Designing a nanobody against a bacterial core-binding domain

The starting design is a 118-residue nanobody, and its target is a bacterial core-binding (CB) domain-containing protein, possibly just one domain of it. All structures and outcomes here come from computation, not from experiment.

Target: MINDREDESLFEGLTERFFKSADFFELSPETRKDYLKYAKKFLSVFAKMPPDSIKPEHVRKYMDKRGLKSRTQANREKAFMSRVFRWGYERGLVKENPTKVLNNLK

Starting nanobody: QVQLVESGGGLVQAGGSLRLSCAASRSIFSIFRMGWYRQAPGKQRELVADISLAGITNYADSVKGRFTIARDNAKNTAYLQMNSLKPEDTAVYYCNALIFSSGSENLWGQGTQVTVSS

Computed backbone of the complex, before any changes:
């Protein structure tokens, strides 16, 4: 039976769909490697949340914690997350991008 | 070259249990999803269970409540605990891993026979 997987409605499912997309594979090999590394970090927090349940304060809290080790890395991880949400928004998979209103750390 | 190494198959009586293991021989990239498919003679290969990097599981209806999938990300290994086995579970079980490198790629194990006798 071909039904929706339990995780297709969750952020991990959205992220996996992005990684299977032409948009991802048109990126440089270096960027693709970086994005897979970033995904491991933020999926440890957000994987099991529906995309529309992820609010700006959740992302801000993530960034603040990651920024204790590296503000630059936290900003790069947020930028990637923003790209996943925008990709999903353009395809009707999410209602909005919760990172759109967040300033970078510094 | 990365290969999936499967173990744990065999012959078991109905009602018995087996535990399958699947380990990547080496991985330079993230293994995003791991799982098992099975193929009985004359049938198409079907998903049994899989598990995402974050631990989100998915099971075929025919195995829910009897099989449990888990993974150890540090060892790049997945496990399938199969309880209350039935003759209809008899099949070749293939480990599958979804990896992302220069593209998306599904790696397949060589398969292990599971035979459940009544």

Numbering runs sequentially along each chain, without an antibody numbering scheme. All three binding loops meet the target. In CDR1, Phe29 lies against target Lys33, Phe32 nestles among target Glu12, Glu16, Phe19 and Leu43, and Arg33 forms salt bridges with target Asp7 and Glu16. In CDR2, Asp50 pairs with target Arg5, while Ser52 and the backbones of Leu53 and Ala54 hydrogen-bond to target Glu12. In CDR3, Leu98 meets target Glu16, Phe100 covers target Phe19, Lys20 and Leu36, and Ser104 rests on target Phe25.

Every mutation is in the nanobody. Each mutant is built on and compared with the incumbent, the best design so far.

1. What does p.Phe32Tyr do in CDR1? Result: the mutant ranks far lower. Phe32 sits among target Glu12, Glu16, Phe19 and Leu43, but with tyrosine the nanobody cannot be placed reliably. The partly hydrophobic pocket may lack room or a partner for the added hydroxyl.

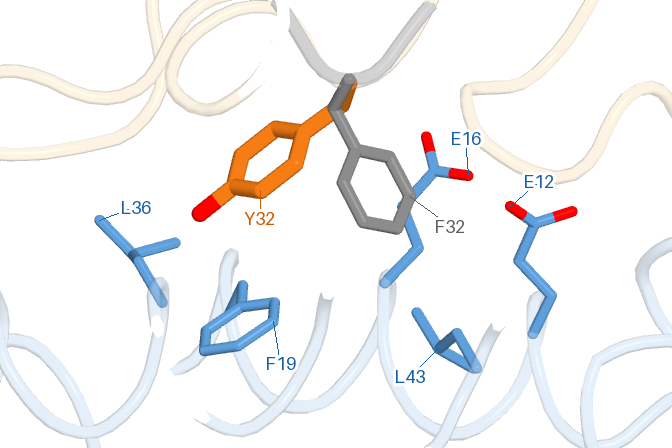
p.Phe32Tyr is overlaid near target Glu16, Phe19 and Leu43, with the old side chain gray, the new one orange and target residues blue. Throughout, dashed lines are the polar contacts of just the one model drawn; the description keeps to bonds found in a majority of the models.

2. How does p.Gly103Tyr fare in CDR3? Result: the rank is essentially unchanged. Glycine only grazes target Phe25, whereas tyrosine lies against it, and nanobody Ser30 gains contact with target Leu36. Added contact does not necessarily improve a design, and the incumbent stays.

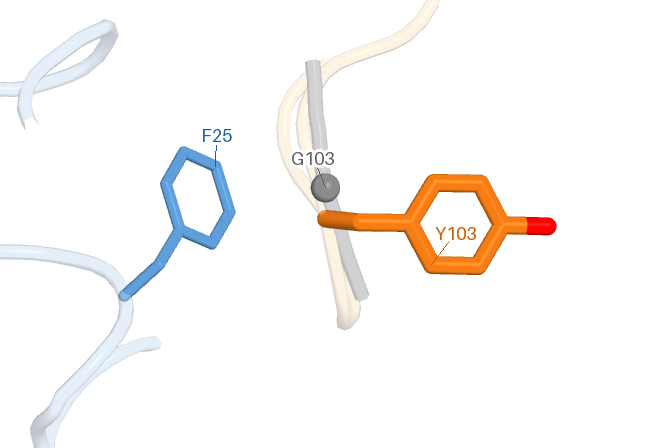
p.Gly103Tyr is shown beside target Phe25.

3. What follows from p.Phe29Tyr + p.Arg33Tyr, both in CDR1? Result: the pair is predicted to diminish binding greatly. Phe29 touches target Lys33 and Arg33 bridges to target Asp7 and Glu16, but the mutant's placement is uncertain. Losing the positive charge is a plausible cause, though the mutations are not separated.

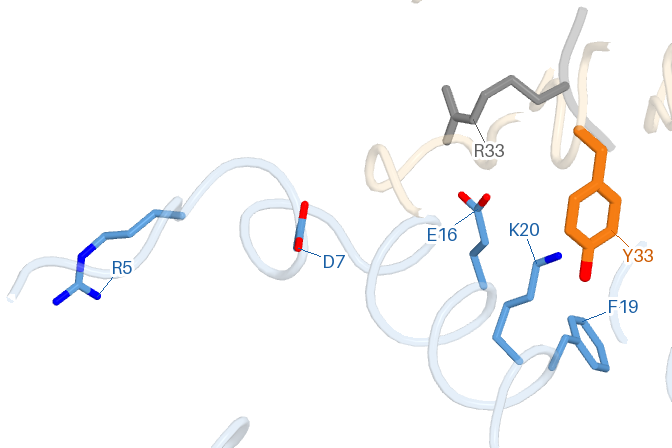
p.Arg33Tyr is shown with target Arg5, Asp7 and Glu16.

4. What about p.Phe29Leu alone? Result: it ranks about level with the incumbent and is not kept. Leucine makes no lasting contact with the target, so the ring's contact with target Lys33 appears dispensable.

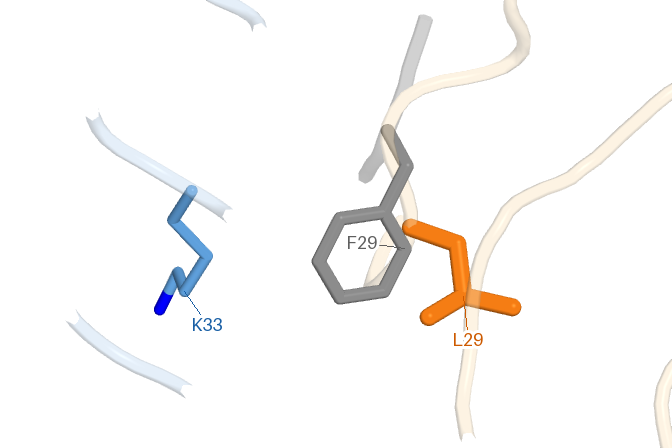
p.Phe29Leu is shown near target Lys33.

5. Does p.Thr57His in CDR2 make a difference? Result: predicted binding hardly changes, and the incumbent remains. Neither threonine nor histidine engages the target steadily, which probably explains the indifference.

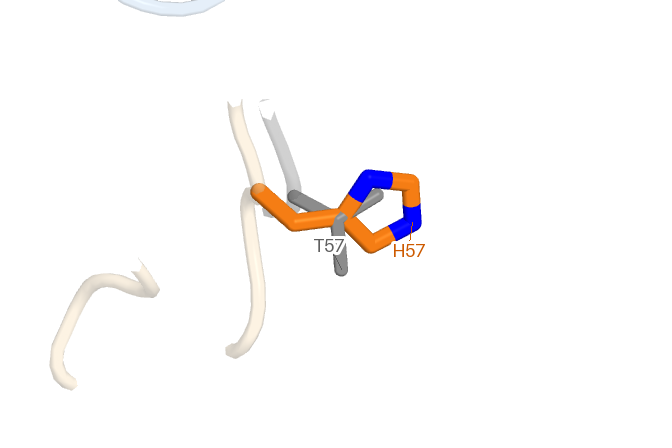
p.Thr57His is shown with no target residue close enough to draw.

6. How does p.Arg33Gly compare? Result: this mutant falls far down the ranking, with no dependable binding arrangement. Glycine relieves the like-charge pairing with target Arg5, but it also cannot form the salt bridges to target Asp7 and Glu16, which seem to matter more.

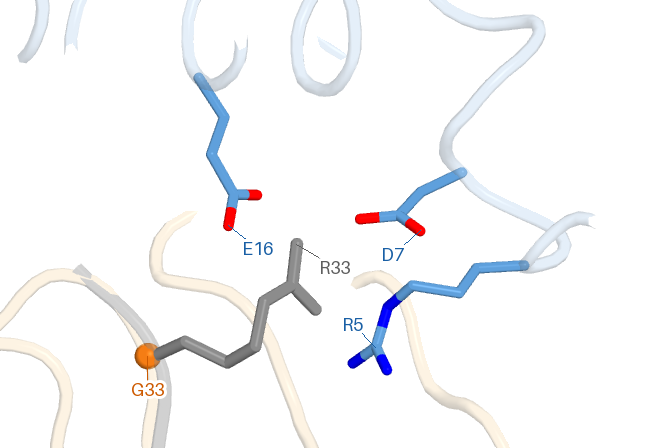
p.Arg33Gly is overlaid near target Arg5, Asp7 and Glu16.

7. And p.Arg33Ile, with a branched hydrophobic side chain? Result: binding is predicted to diminish sharply, and the placement is again uncertain. Isoleucine offers bulk but no charge to target Asp7 and Glu16, suggesting that these acids need a long, positive partner.

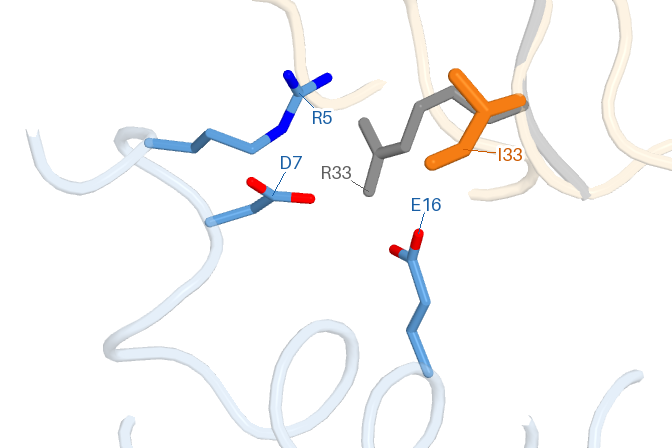
p.Arg33Ile is overlaid near target Arg5, Asp7 and Glu16.

8. Where does p.Arg33Pro + p.Ile56Leu land? Result: it ranks far below the incumbent and yields no trustworthy complex. Ile56 in CDR2 normally touches target Asp7, Glu12 and Lys48. Proline cannot replace the arginine's salt bridges and may distort the backbone, but this pair alone cannot assign the blame.

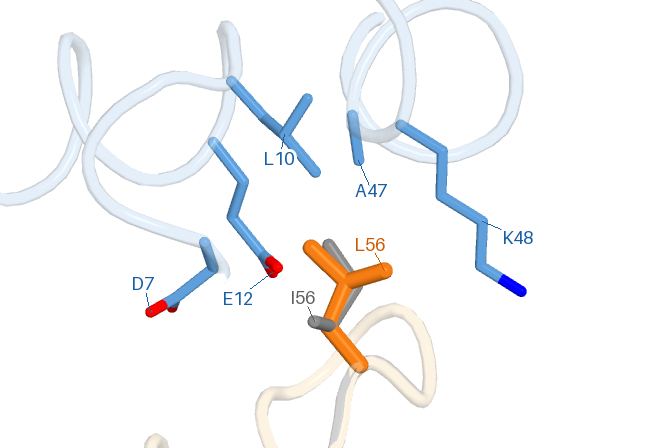
p.Ile56Leu is overlaid near target Asp7, Glu12, Ala47 and Lys48.

9. What comes of p.Arg33Gly + p.Leu53Met? Result: a large drop in binding is predicted, with no settled placement. In the incumbent, Leu53 leans on target Lys40 and hydrogen-bonds through its backbone to target Glu12. Since p.Arg33Gly is very damaging alone, we learn only that methionine does not rescue it.

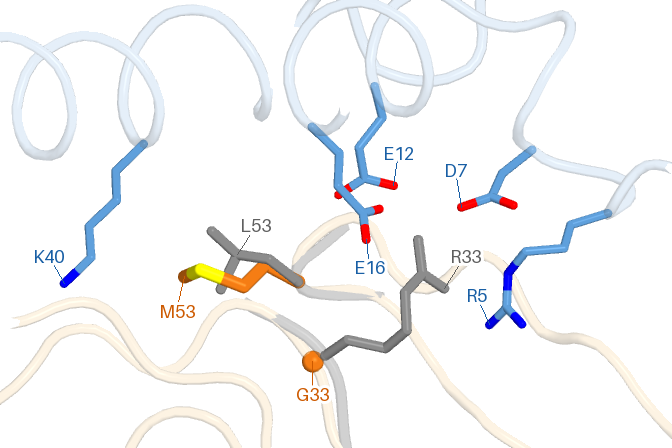
p.Arg33Gly + p.Leu53Met is overlaid near target Asp7, Glu16 and Lys40.

10. What is the effect of p.Phe100Tyr in CDR3? Result: the mutant ranks lower. Phe100 fits against target Phe19, Lys20 and Leu36, while the tyrosine version cannot be positioned with confidence. As at position 32, a largely nonpolar site seems to prefer a ring without a hydroxyl.

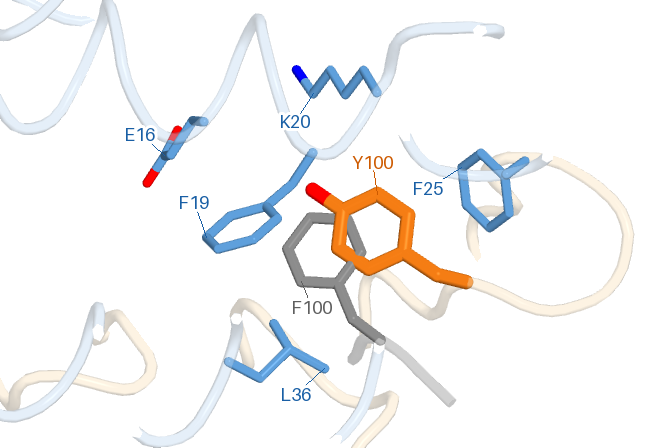
p.Phe100Tyr is shown with target Phe19, Lys20, Phe25 and Leu36.

11. How does CDR2 respond to p.Asp50Ser + p.Ile56Leu? Result: the rank holds about steady, so neither mutation is adopted. Serine gives up the salt bridge to target Arg5, and leucine keeps target Lys48 while trading Asp7 and Glu12 for Ala47. Unless the effects cancel, both positions are forgiving, which points to proline as the problem in mutant 8.

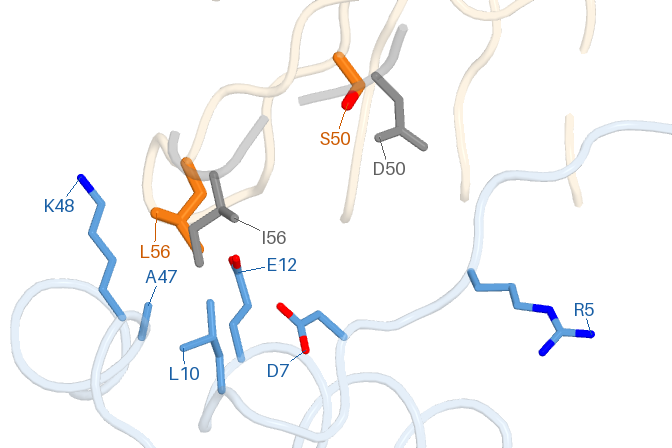
p.Asp50Ser + p.Ile56Leu is shown with target Arg5, Ala47 and Lys48.

12. What happens with p.Ser104Asp in CDR3? Result: it is predicted to diminish binding severely. Serine rests on target Phe25, but the aspartate mutant finds no reliable position. Pressing a carboxylate against a nonpolar ring may cost it water contacts without offering anything in return.

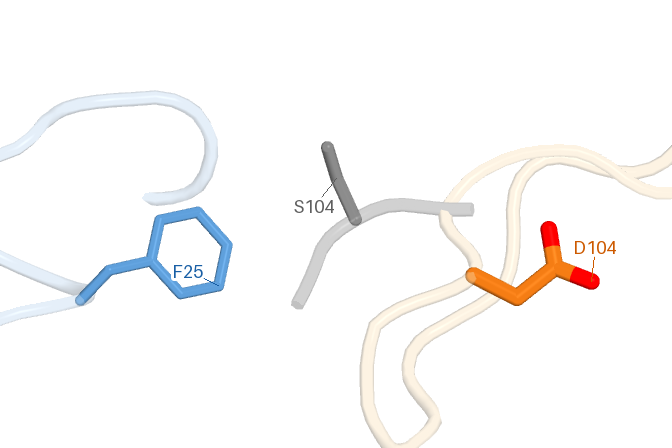
p.Ser104Asp is overlaid beside target Phe25.

13. What does p.Leu53Ile, a swap between isomers in CDR2, bring? Result: the mutant ranks far higher and becomes the incumbent. Isoleucine still lies against target Lys40, yet the hydrogen bonds from its backbone and from nanobody Ser52 to target Glu12 disappear. These contacts do not explain the gain. Branching nearer the backbone may reseat the loop more comfortably.

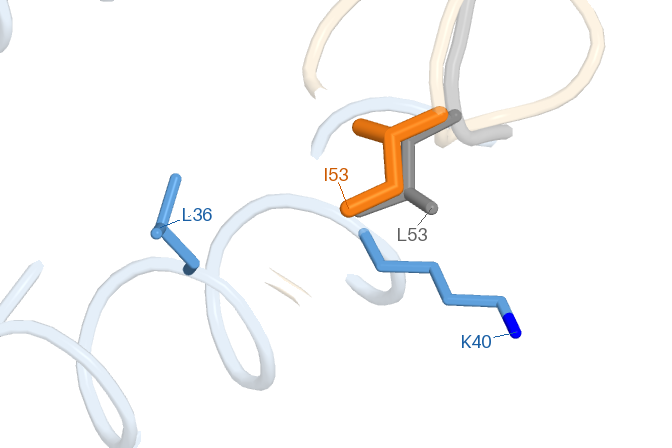
p.Leu53Ile is shown with target Leu36 and Lys40.

14. With Ile53 in place, how does p.Ser101Ala + p.Ser104Gly fare in CDR3? Result: it ranks much lower. The backbone hydrogen bond from position 101 to target Arg32 fades to a glancing contact, and Gly104 only skims target Phe25, where serine sat against it. Either change, or a floppier loop, could be responsible.

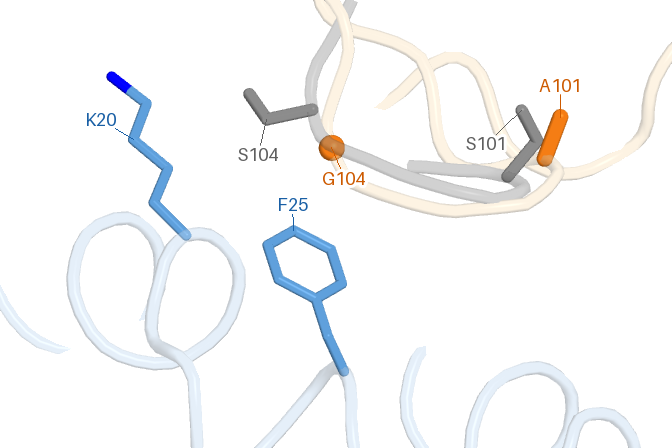
p.Ser101Ala + p.Ser104Gly is shown with target Lys20 and Phe25.

15. What does p.Ala54Val do in CDR2? Result: predicted binding diminishes greatly, and the placement becomes unreliable. In the incumbent, Ala54 tucks against target Leu43 and Ser44. Valine's extra methyl groups probably do not fit so close to that helix.

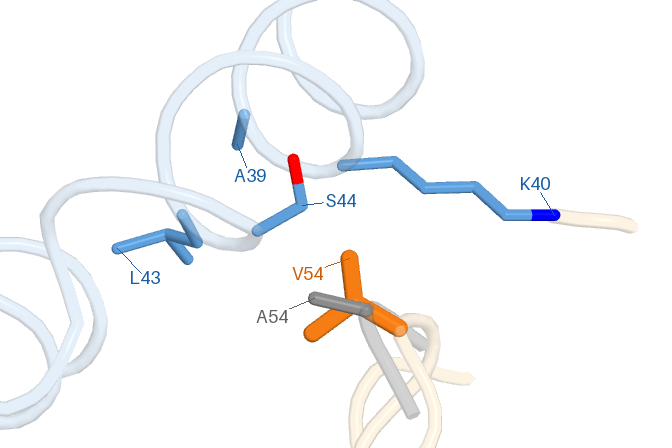
p.Ala54Val is shown with target Ala39, Lys40, Leu43 and Ser44.

16. How does p.Ile53Asp compare? Result: the mutant ranks far lower, with no convincing complex. An acid near target Lys40 might look attractive, but lysine also has a long hydrocarbon stem. Isoleucine probably relies on nonpolar contact with that stem, which aspartate cannot supply.

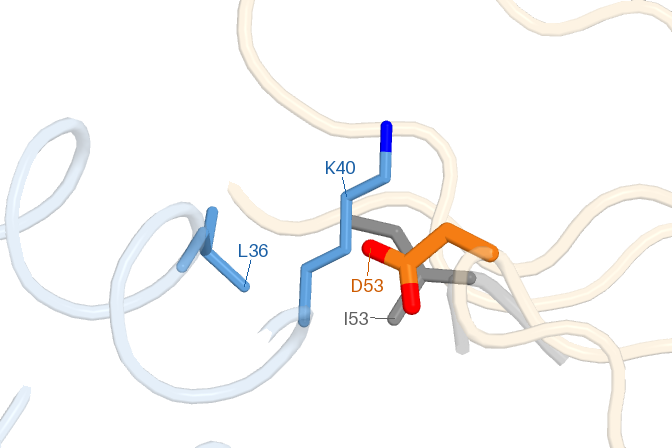
p.Ile53Asp is overlaid near target Leu36 and Lys40.

17. What about p.Asp50Gly + p.Ile53Ser? Result: a steep loss of binding is predicted, and the arrangement is uncertain. Glycine removes the side chain that hydrogen-bonds to target Asn3 and pairs with Arg5, while serine offers target Lys40 little nonpolar surface. Earlier mutants make position 53 the likelier cause, though it is not isolated here.

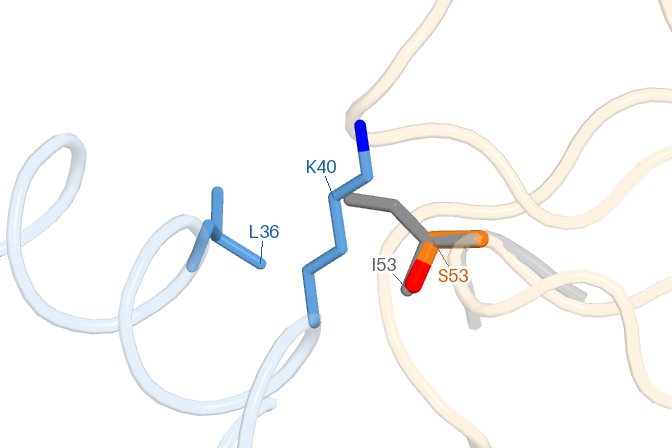
p.Ile53Ser is overlaid near target Leu36 and Lys40.

18. What follows from p.Ser101Asp + p.Gly103Ala in CDR3? Result: the pair is predicted to boost binding and becomes the incumbent. Asp101 loses the backbone hydrogen bond to target Arg32 and only brushes that residue and Phe25, while Ala103, like glycine, grazes Phe25. Framework Tyr37 gains contact with target Ile2. Attraction to Arg32 or a stiffer loop might help, but the contacts are inconclusive and neither mutation can take sole credit.

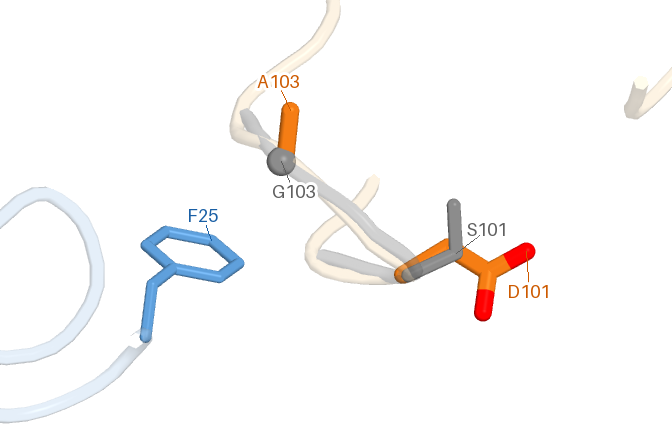
p.Ser101Asp + p.Gly103Ala is shown beside target Phe25.

The best design carries p.Leu53Ile + p.Ser101Asp + p.Gly103Ala. It ranks far higher than the start, and its interface is predicted with confidence.

Final nanobody: QVQLVESGGGLVQAGGSLRLSCAASRSIFSIFRMGWYRQAPGKQRELVADISIAGITNYADSVKGRFTIARDNAKNTAYLQMNSLKPEDTAVYYCNALIFDSASENLWGQGTQVTVSS

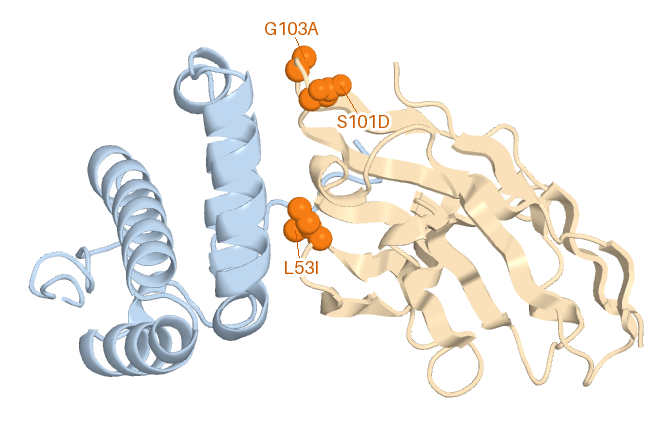
The final complex shows the target in pale blue, the nanobody in pale orange and the side chains that differ from the start as orange spheres.

What does this target want from a binder? The predictions favor phenylalanine at nanobody positions 32 and 100, against the nonpolar surface formed by target Phe19, Leu36 and Leu43. They favor arginine at 33, which in the final design pairs with target Glu16 and hydrogen-bonds to the backbone of target Asn3. In CDR2, they favor isoleucine at 53 against target Lys40 and a small alanine at 54 against target Leu43 and Ser44. In CDR3, they favor serine at 104 on target Phe25, with Asp101 and Ala103 supported only as a pair.

Nanobody positions 29 and 57, and 50 and 56 together, appear to tolerate the replacements tried. The predictions argue against adding hydroxyls to the rings at 32 and 100, removing the arginine at 33, enlarging 54, or placing an acid at 53 or 104.